Shaping a nanobody against a secreted bacterial protein

The target is a small secreted protein from Alphaproteobacteria, possibly one domain of a longer chain. The site spans a loop, some short strands and neighboring helices, with a mix of hydrophobic and charged side chains.

Target sequence: MKKYRLATVALMLGSIFMATAAEARPDLRQMSCQQAQNMVRQHGAVVFTTGQHTYSMFVSNRSYCDFNQELFVQYGPTRDHRKCPVAYECKEPLFPRGGFNRWN

Starting nanobody: QVQLVESGGGLVQAGGSLRLSCAASRSISSFFSMGWYRQAPGKQRELVADIFRNGSTIYADSVKGRFTIARDNAKNTAYLQMNSLKPEDTAVYYCNAFLGSSVKDELWGQGTQVTVSS

A model of the two together, with the target as the first chain:
């Protein structure tokens, strides 16, 4: 009786560790800003969960972007910062660099 | 609409090999990434491997050294070579793609069953 009751409590507490064994998409809200930044730097590109039903793609450098895209700082909510500058997103700028000519 | 069709799943003995294919209904040369996820019964869907347009790859720790992802732009297909298969690799394998870097550009295949018997 006592062993089963203690084992039951331990299993309930141990479920926290079992939840960390799955390789689901990382949840930005459960990471520190530094952990998130390090993960993008190490992996190159990461899709983070950013909210209950939202995800965002974060890239580490321009080689992930198309020729007509540039890096823009991309923020996200981390455990320790509401607006962590996690890494970058690839976006087309409003005016392509070197492609605009105002004199003609 | 762009579609992803998986093939190559099936039943295999432990230690065996399978090669999964994910064919796209249009050119994949501009896709941001293609990859594979898997889901075993009662578990969360997990990343297996990704390959990005720039050629970089990511693998889950549980498959490193056993699985290899590749893409063939000429055939509009991504491949997952699975070697040294274990019963723990038993799952439905889903092809995943991002047409661009936005999450709204995400596509999924319908999945293919891989079963590894002991």
């Amino acid at each position: 009786m006592k062993k089963y009751r203690l084992a039951t409590v331990a299993l309930m507490l141990g479920s926290i560790f079992m939840a960390t064994a799955a390789e689901a998409r990382p949840d930005l809200r459960q990471m520190s800003c530094q952990q998130a930044q390090n993960m993008v730097r190490q992996h190159g590109a990461v899709v983070f969960t950013t909210g209950q039903h939202t995800y965002s793609m974060f890239v580490s450098n321009r080689s992930y972007c198309d020729f007509n895209q540039e890096l823009f700082v991309q923020y996200g909510p981390t455990r320790d910062h509401r607006k962590c500058p996690v890494a970058y997103e690839c976006k087309e700028p409003l005016f392509p660099r070197g492609g605009f000519n105002r004199w003609n | 609409q762009v579609q992803l069709v998986e093939s190559g799943g099936g039943l295999v003995q432990a230690g065996g090999s399978l090669r999964l294919s994910c064919a796209a209904s249009r050119s994949i040369s501009s896709f941001f990434s293609m990859g594979w996820y898997r889901q075993a019964p009662g578990k969360q869907r997990e990343l297996v491997a990704d390959i990005f347009r720039n050629g970089s790859t990511i693998y889950a720790d549980s498959v490193k050294g056993r699985f290899t992802i590749a893409r063939d732009n000429a055939k509009n297909t991504a491949y997952l070579q699975m070697n040294s298969l274990k019963p723990e690799d038993t799952a439905v394998y889903y092809c995943n793609a991002f047409l661009g870097s936005s999450v709204k550009d995400e596509l999924w295949g319908q999945g293919t069953q891989v079963t590894v018997s002991s």

Nothing here has been measured: every structure and outcome is a prediction. Numbering runs sequentially along each chain, without an antibody scheme. Each mutant is built on and compared with the template, the best design so far.

What do N54S and S101W do together? The binder's Asn54, in CDR2, hydrogen-bonds to target Ser63 and rests against Tyr64, while its Ser101, in CDR3, grazes target Met57 and Cys90. The mutant comes out far behind in the prediction, with no reliable pose. Serine may be too short or tryptophan too bulky, but the pairing leaves the cause open.

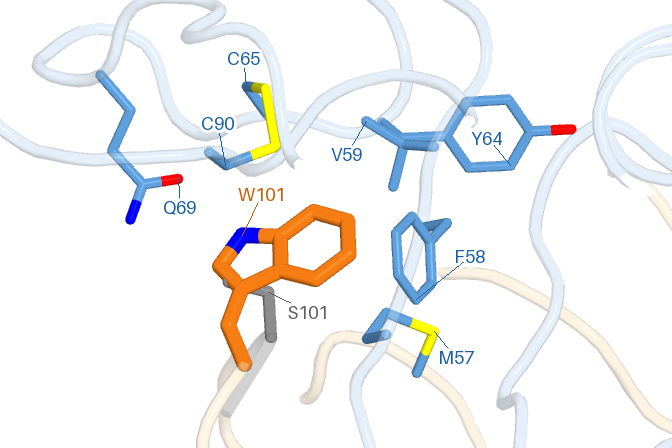
S101W laid onto the earlier pose near target Met57, Tyr64 and Cys90, with the old side chain gray, the new one orange and target residues blue. Only one of the repeated predictions is pictured each time, with dashes for its possible hydrogen bonds; only those that persist from model to model count as bonds in the text.

How about F98Y? Phe98, in the binder's CDR3, lies against target Val47 and Met57. By the model, this mutant is less likely to bind. It has no dependable pose, so we can only guess that the added hydroxyl is awkward beside these nonpolar residues in this template.

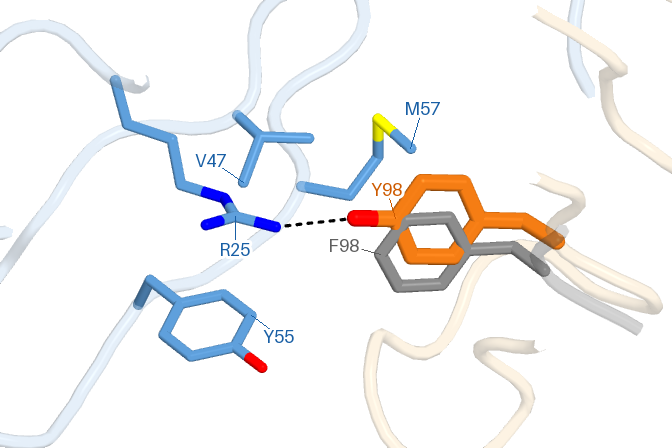
F98Y with target Arg25, Val47, Tyr55 and Met57.

What happens with N96Y? Asn96, at the base of CDR3, only brushes target Arg25. The prediction puts the mutant far behind, and the model cannot place it with confidence. A large ring might crowd the arginine, which the binder's Tyr37 and Glu106 both hold.

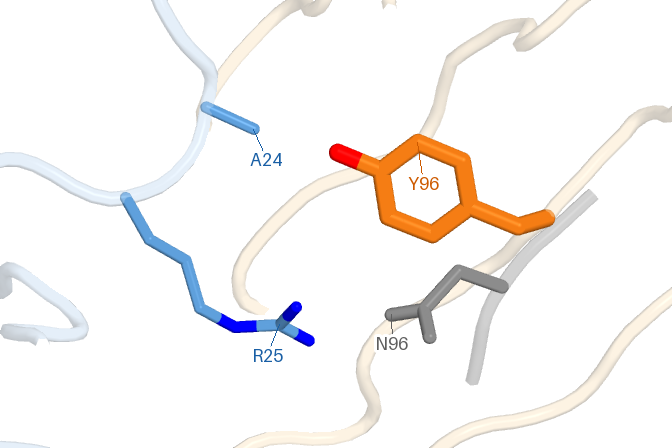
N96Y beside target Ala24 and Arg25.

And S101L with V103N? In CDR3, Ser101 lightly touches target Met57 and Cys90, and Val103 sits on target Tyr55 and Ser56. This pair is much less likely to bind, by the model, and gives no trustworthy pose. Either the leucine's bulk or a polar amide on a packing surface could be responsible.

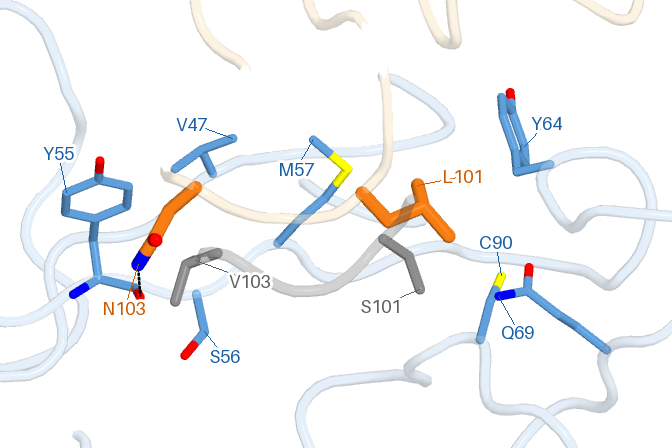
S101L and V103N near target Tyr55, Ser56, Met57 and Cys90.

Where do R53K and E106S lead? Arg53, in CDR2, skims target Tyr64, Cys65 and Asp66, and Glu106, in CDR3, forms a salt bridge with target Arg25. The mutant falls far behind in the prediction, again without a firm pose. Removing the charge partner of target Arg25 is a plausible cause, though the lysine may contribute.

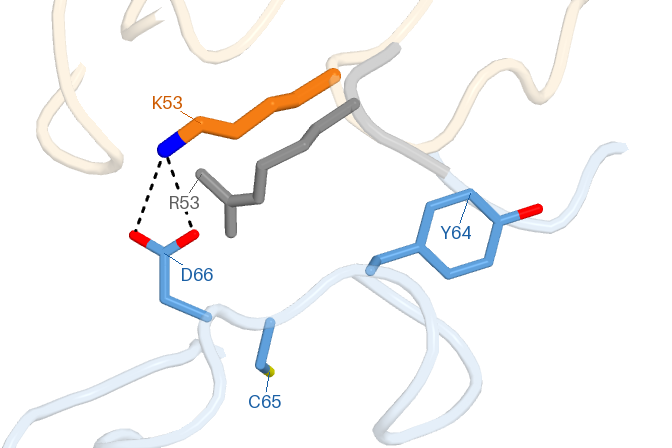
R53K near target Tyr64, Cys65 and Asp66.

What does S30R bring? Ser30, in CDR1, has no lasting contact with the target. The mutant comes out ahead in the prediction and becomes the template. Arg30 forms a salt bridge with target Asp66, while the binder's framework residues Tyr37 and Arg45 settle on target Ala24, and its Gln44 on target Ala22. The long, positive side chain probably helps by reaching an acid that serine could not.

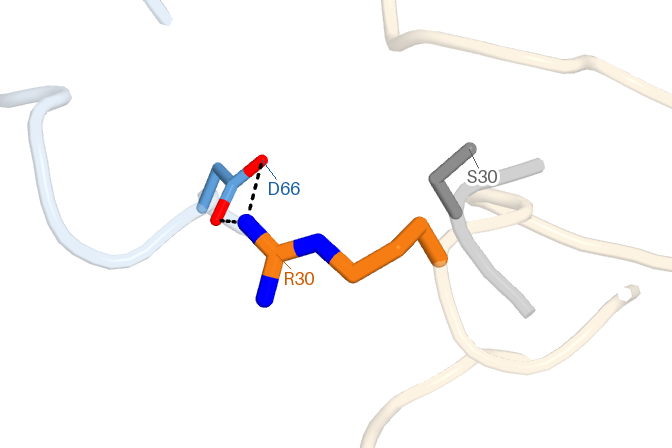
S30R with target Asp66.

How does F52Y fare? Phe52, in CDR2, presses against target Ala45 and Tyr64. The model rates the mutant much less likely to bind. Tyr52 keeps the same partners, and the binder's Arg45 leaves target Ala24. The hydroxyl may fit poorly in this pose, but the contacts hardly explain so large a drop.

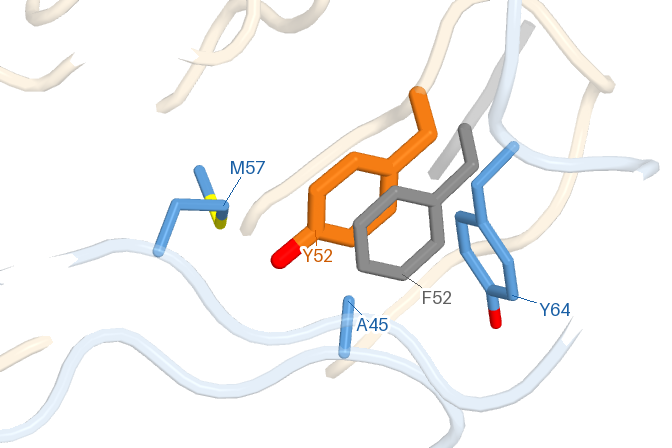
F52Y among target Ala45, Met57 and Tyr64.

What about V103A? The binder's Val103 now covers target Tyr55, Ser56 and Met57. This mutant lands behind in the prediction. Alanine reaches only Tyr55, and the framework's packing on target Ala22 and Ala24 disappears. The valine's branches probably fill space that a lone methyl leaves empty.

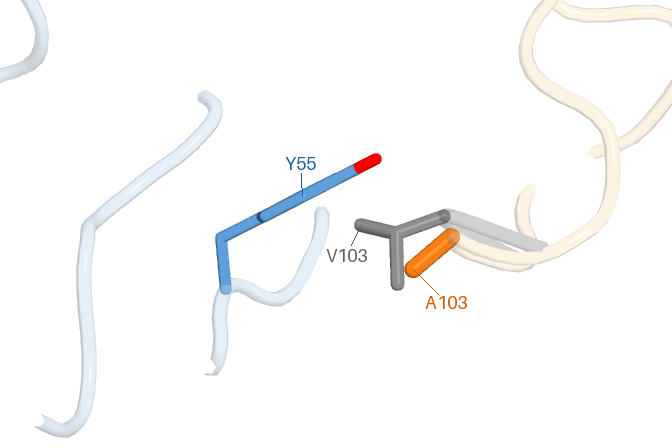
V103A beside target Tyr55, with the old binder laid onto the new pose.

What comes of S33I? Ser33, in CDR1, makes no consistent contact with the target. The mutant is more likely to bind, by the model, and is carried forward. Ile33 packs against target Val46 and Val47, and the pose shifts: the binder's Phe52 gains target His43 and Val46, and its Arg53 leans on target Tyr64. Covering the valines with a hydrophobic side chain seems to outweigh the losses, which include the salt bridge between binder Arg30 and target Asp66.

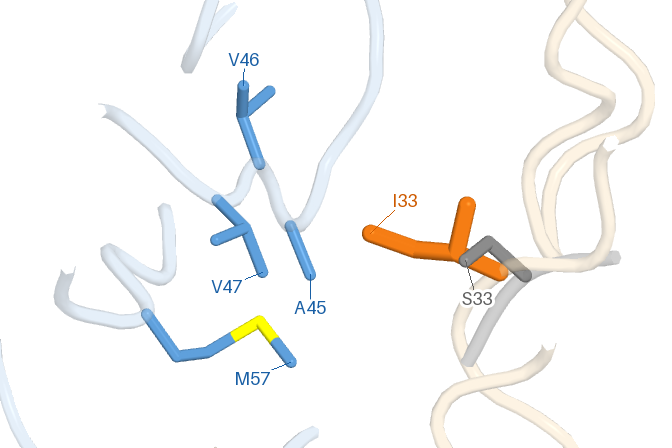
S33I near target Val46 and Val47, with the old binder laid onto the new pose.

How does V103A play out in this pose? The binder's Val103 now touches target Val47 as well as Tyr55, Ser56 and Met57. The prediction again places alanine behind. It retains only Tyr55, and new contacts from binder Arg53 to the target's Ser63 backbone and binder Ala60 to target Glu23 apparently cannot make up for the missing bulk.

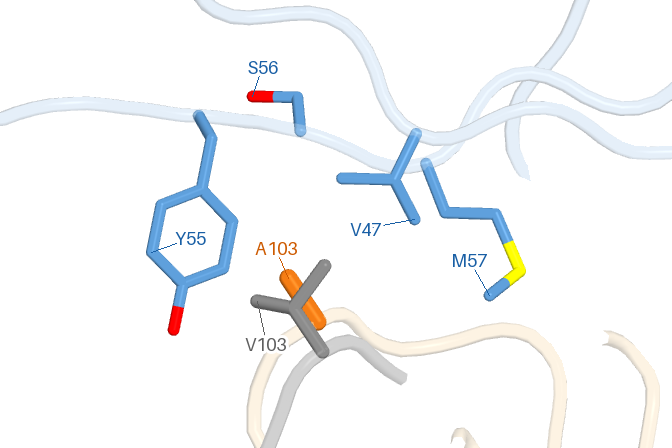
V103A with target Val47, Tyr55, Ser56 and Met57.

What is the effect of I58N? Ile58, in CDR2, rests on target Met39 and His43. By the model, the mutant is far less likely to bind. Asn58 merely grazes target His43 and Ala45, and the pose moves, pulling binder Ile33 and Phe52 off target Val46. The binder's Arg53 gains a salt bridge with target Asp66, and its Ser56 a hydrogen bond with target Tyr64, yet hydrophobic packing appears to matter more here.

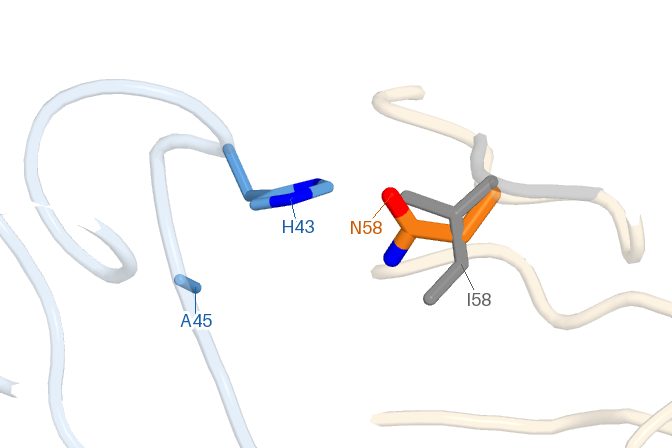
I58N near target His43 and Ala45, with the old binder laid onto the new pose.

What if F52Y is paired with I58M? The binder's Phe52 now lies on target His43, Ala45 and Val46, and its Ile58 on target Met39 and His43. The pair comes out ahead in the prediction and is the new template. Tyr52 keeps the ring's partners, Met58 spans target Pro26 and Met39, and binder Arg53 hydrogen-bonds to the target's Ser63 backbone. Methionine's flexible reach may help, and the shifted pose may suit tyrosine better than the earlier one did, but neither mutation can be credited alone.

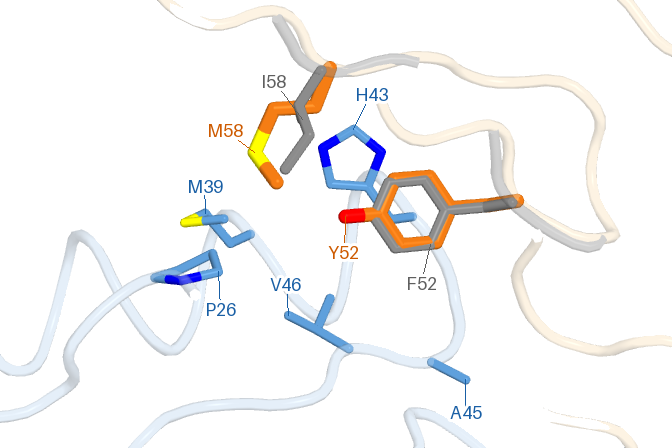
F52Y and I58M with target Pro26, Met39, His43, Ala45 and Val46.

What does F98Y do on this template? The binder's Phe98 now contacts target Arg25, Val47, Tyr55 and Met57. The prediction is about level. Tyr98 stays on Val47 and Met57 and hydrogen-bonds to Arg25, while binder Tyr37 loses its own bond to that arginine. One bond seems simply to replace another.

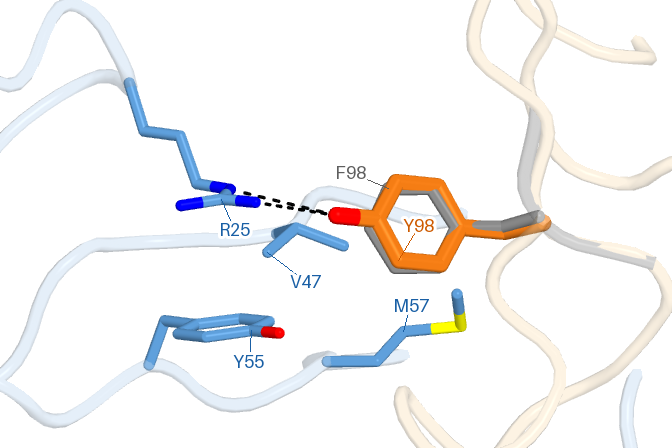
F98Y among target Arg25, Val47, Tyr55 and Met57.

Does T57V change anything? Thr57, in CDR2, just brushes target His43. The mutant is about as likely to bind, by the model. Valine has a similar shape and the same faint contact, suggesting that the hydroxyl matters little.

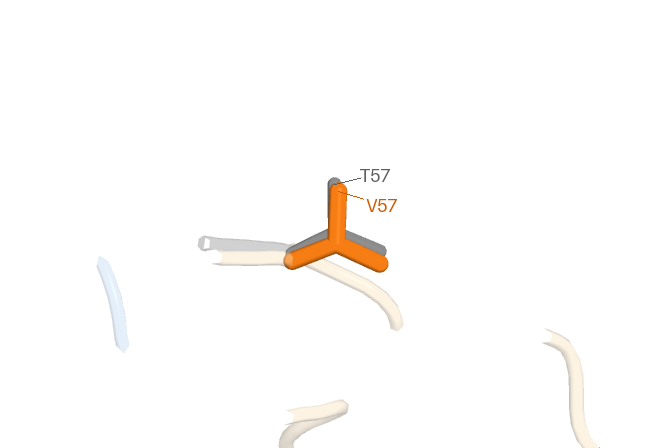
T57V, with no target residue close enough to be drawn.

And S56D? Ser56, in CDR2, hydrogen-bonds to target His43. This mutant trails the template in the prediction. Asp56 keeps the bond and also packs on the histidine, so the contacts do not explain the decline. Partly burying a charge may carry a cost.

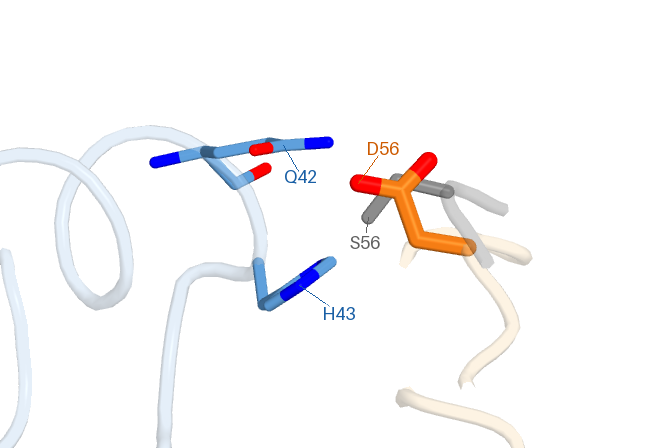
S56D beside target Gln42 and His43.

What of F98Y together with S102T? In CDR3, Phe98 lies on target Arg25, Val47, Tyr55 and Met57, while Ser102 has no steady partner. The prediction shows little change. Tyr98 again bonds to target Arg25, and Thr102 only skims target Met57, probably too lightly to matter.

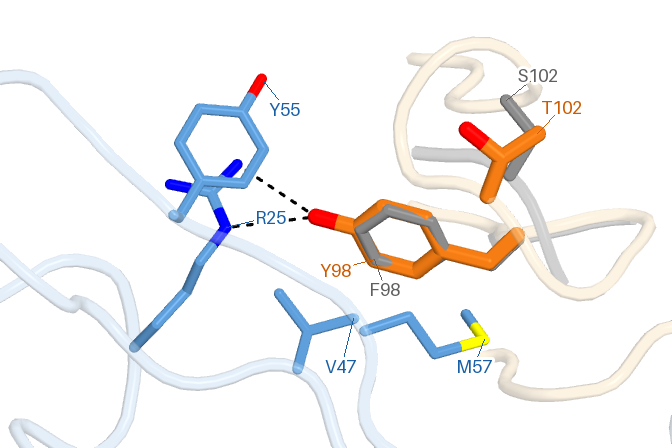
F98Y and S102T with target Arg25, Val47, Tyr55 and Met57.

The best design overall carries S30R, S33I, F52Y and I58M. It comes out far ahead of the start in the prediction, with a confidently modelled interface.

Final nanobody: QVQLVESGGGLVQAGGSLRLSCAASRSISRFFIMGWYRQAPGKQRELVADIYRNGSTMYADSVKGRFTIARDNAKNTAYLQMNSLKPEDTAVYYCNAFLGSSVKDELWGQGTQVTVSS

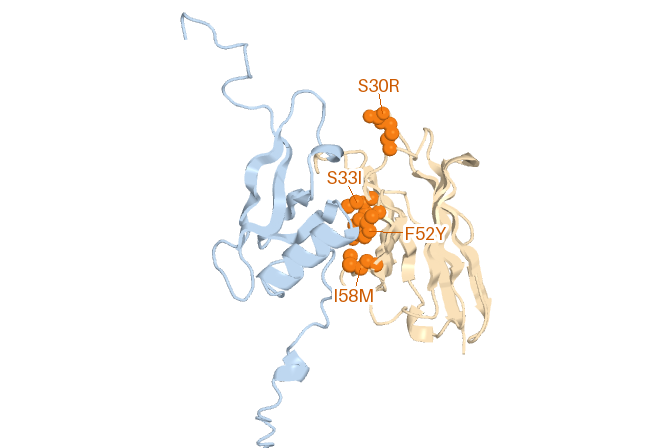
The final complex, with the target pale blue, the binder pale orange and side chains that differ from the start as orange spheres.

The predictions favor a binder that covers this target's hydrophobic surface. That means isoleucine at binder position 33 for target Val46 and Val47, and Phe98 and Val103 over target Val47, Tyr55 and Met57, with binder Phe32 beside them. Position 52 suits an aromatic ring against target His43, Ala45 and Val46, and position 58 a hydrophobic side chain against target Met39. Tyrosine at 52 is favored only in the shifted pose, alongside Met58.

Around this core, the modelled binder holds target Arg25 with Tyr37 and Glu106, and target His43 with the neutral, polar Asn54 and Ser56. Binder Arg30 helps when introduced, though its salt bridge does not persist. The predictions argue against alanine at binder position 103, asparagine at 58, aspartate at 56 and tyrosine at 96, while tyrosine at 98 is neutral at best. Bulky residues at 101 and the loss of Glu106 are also suspect, though they appear only in paired mutations.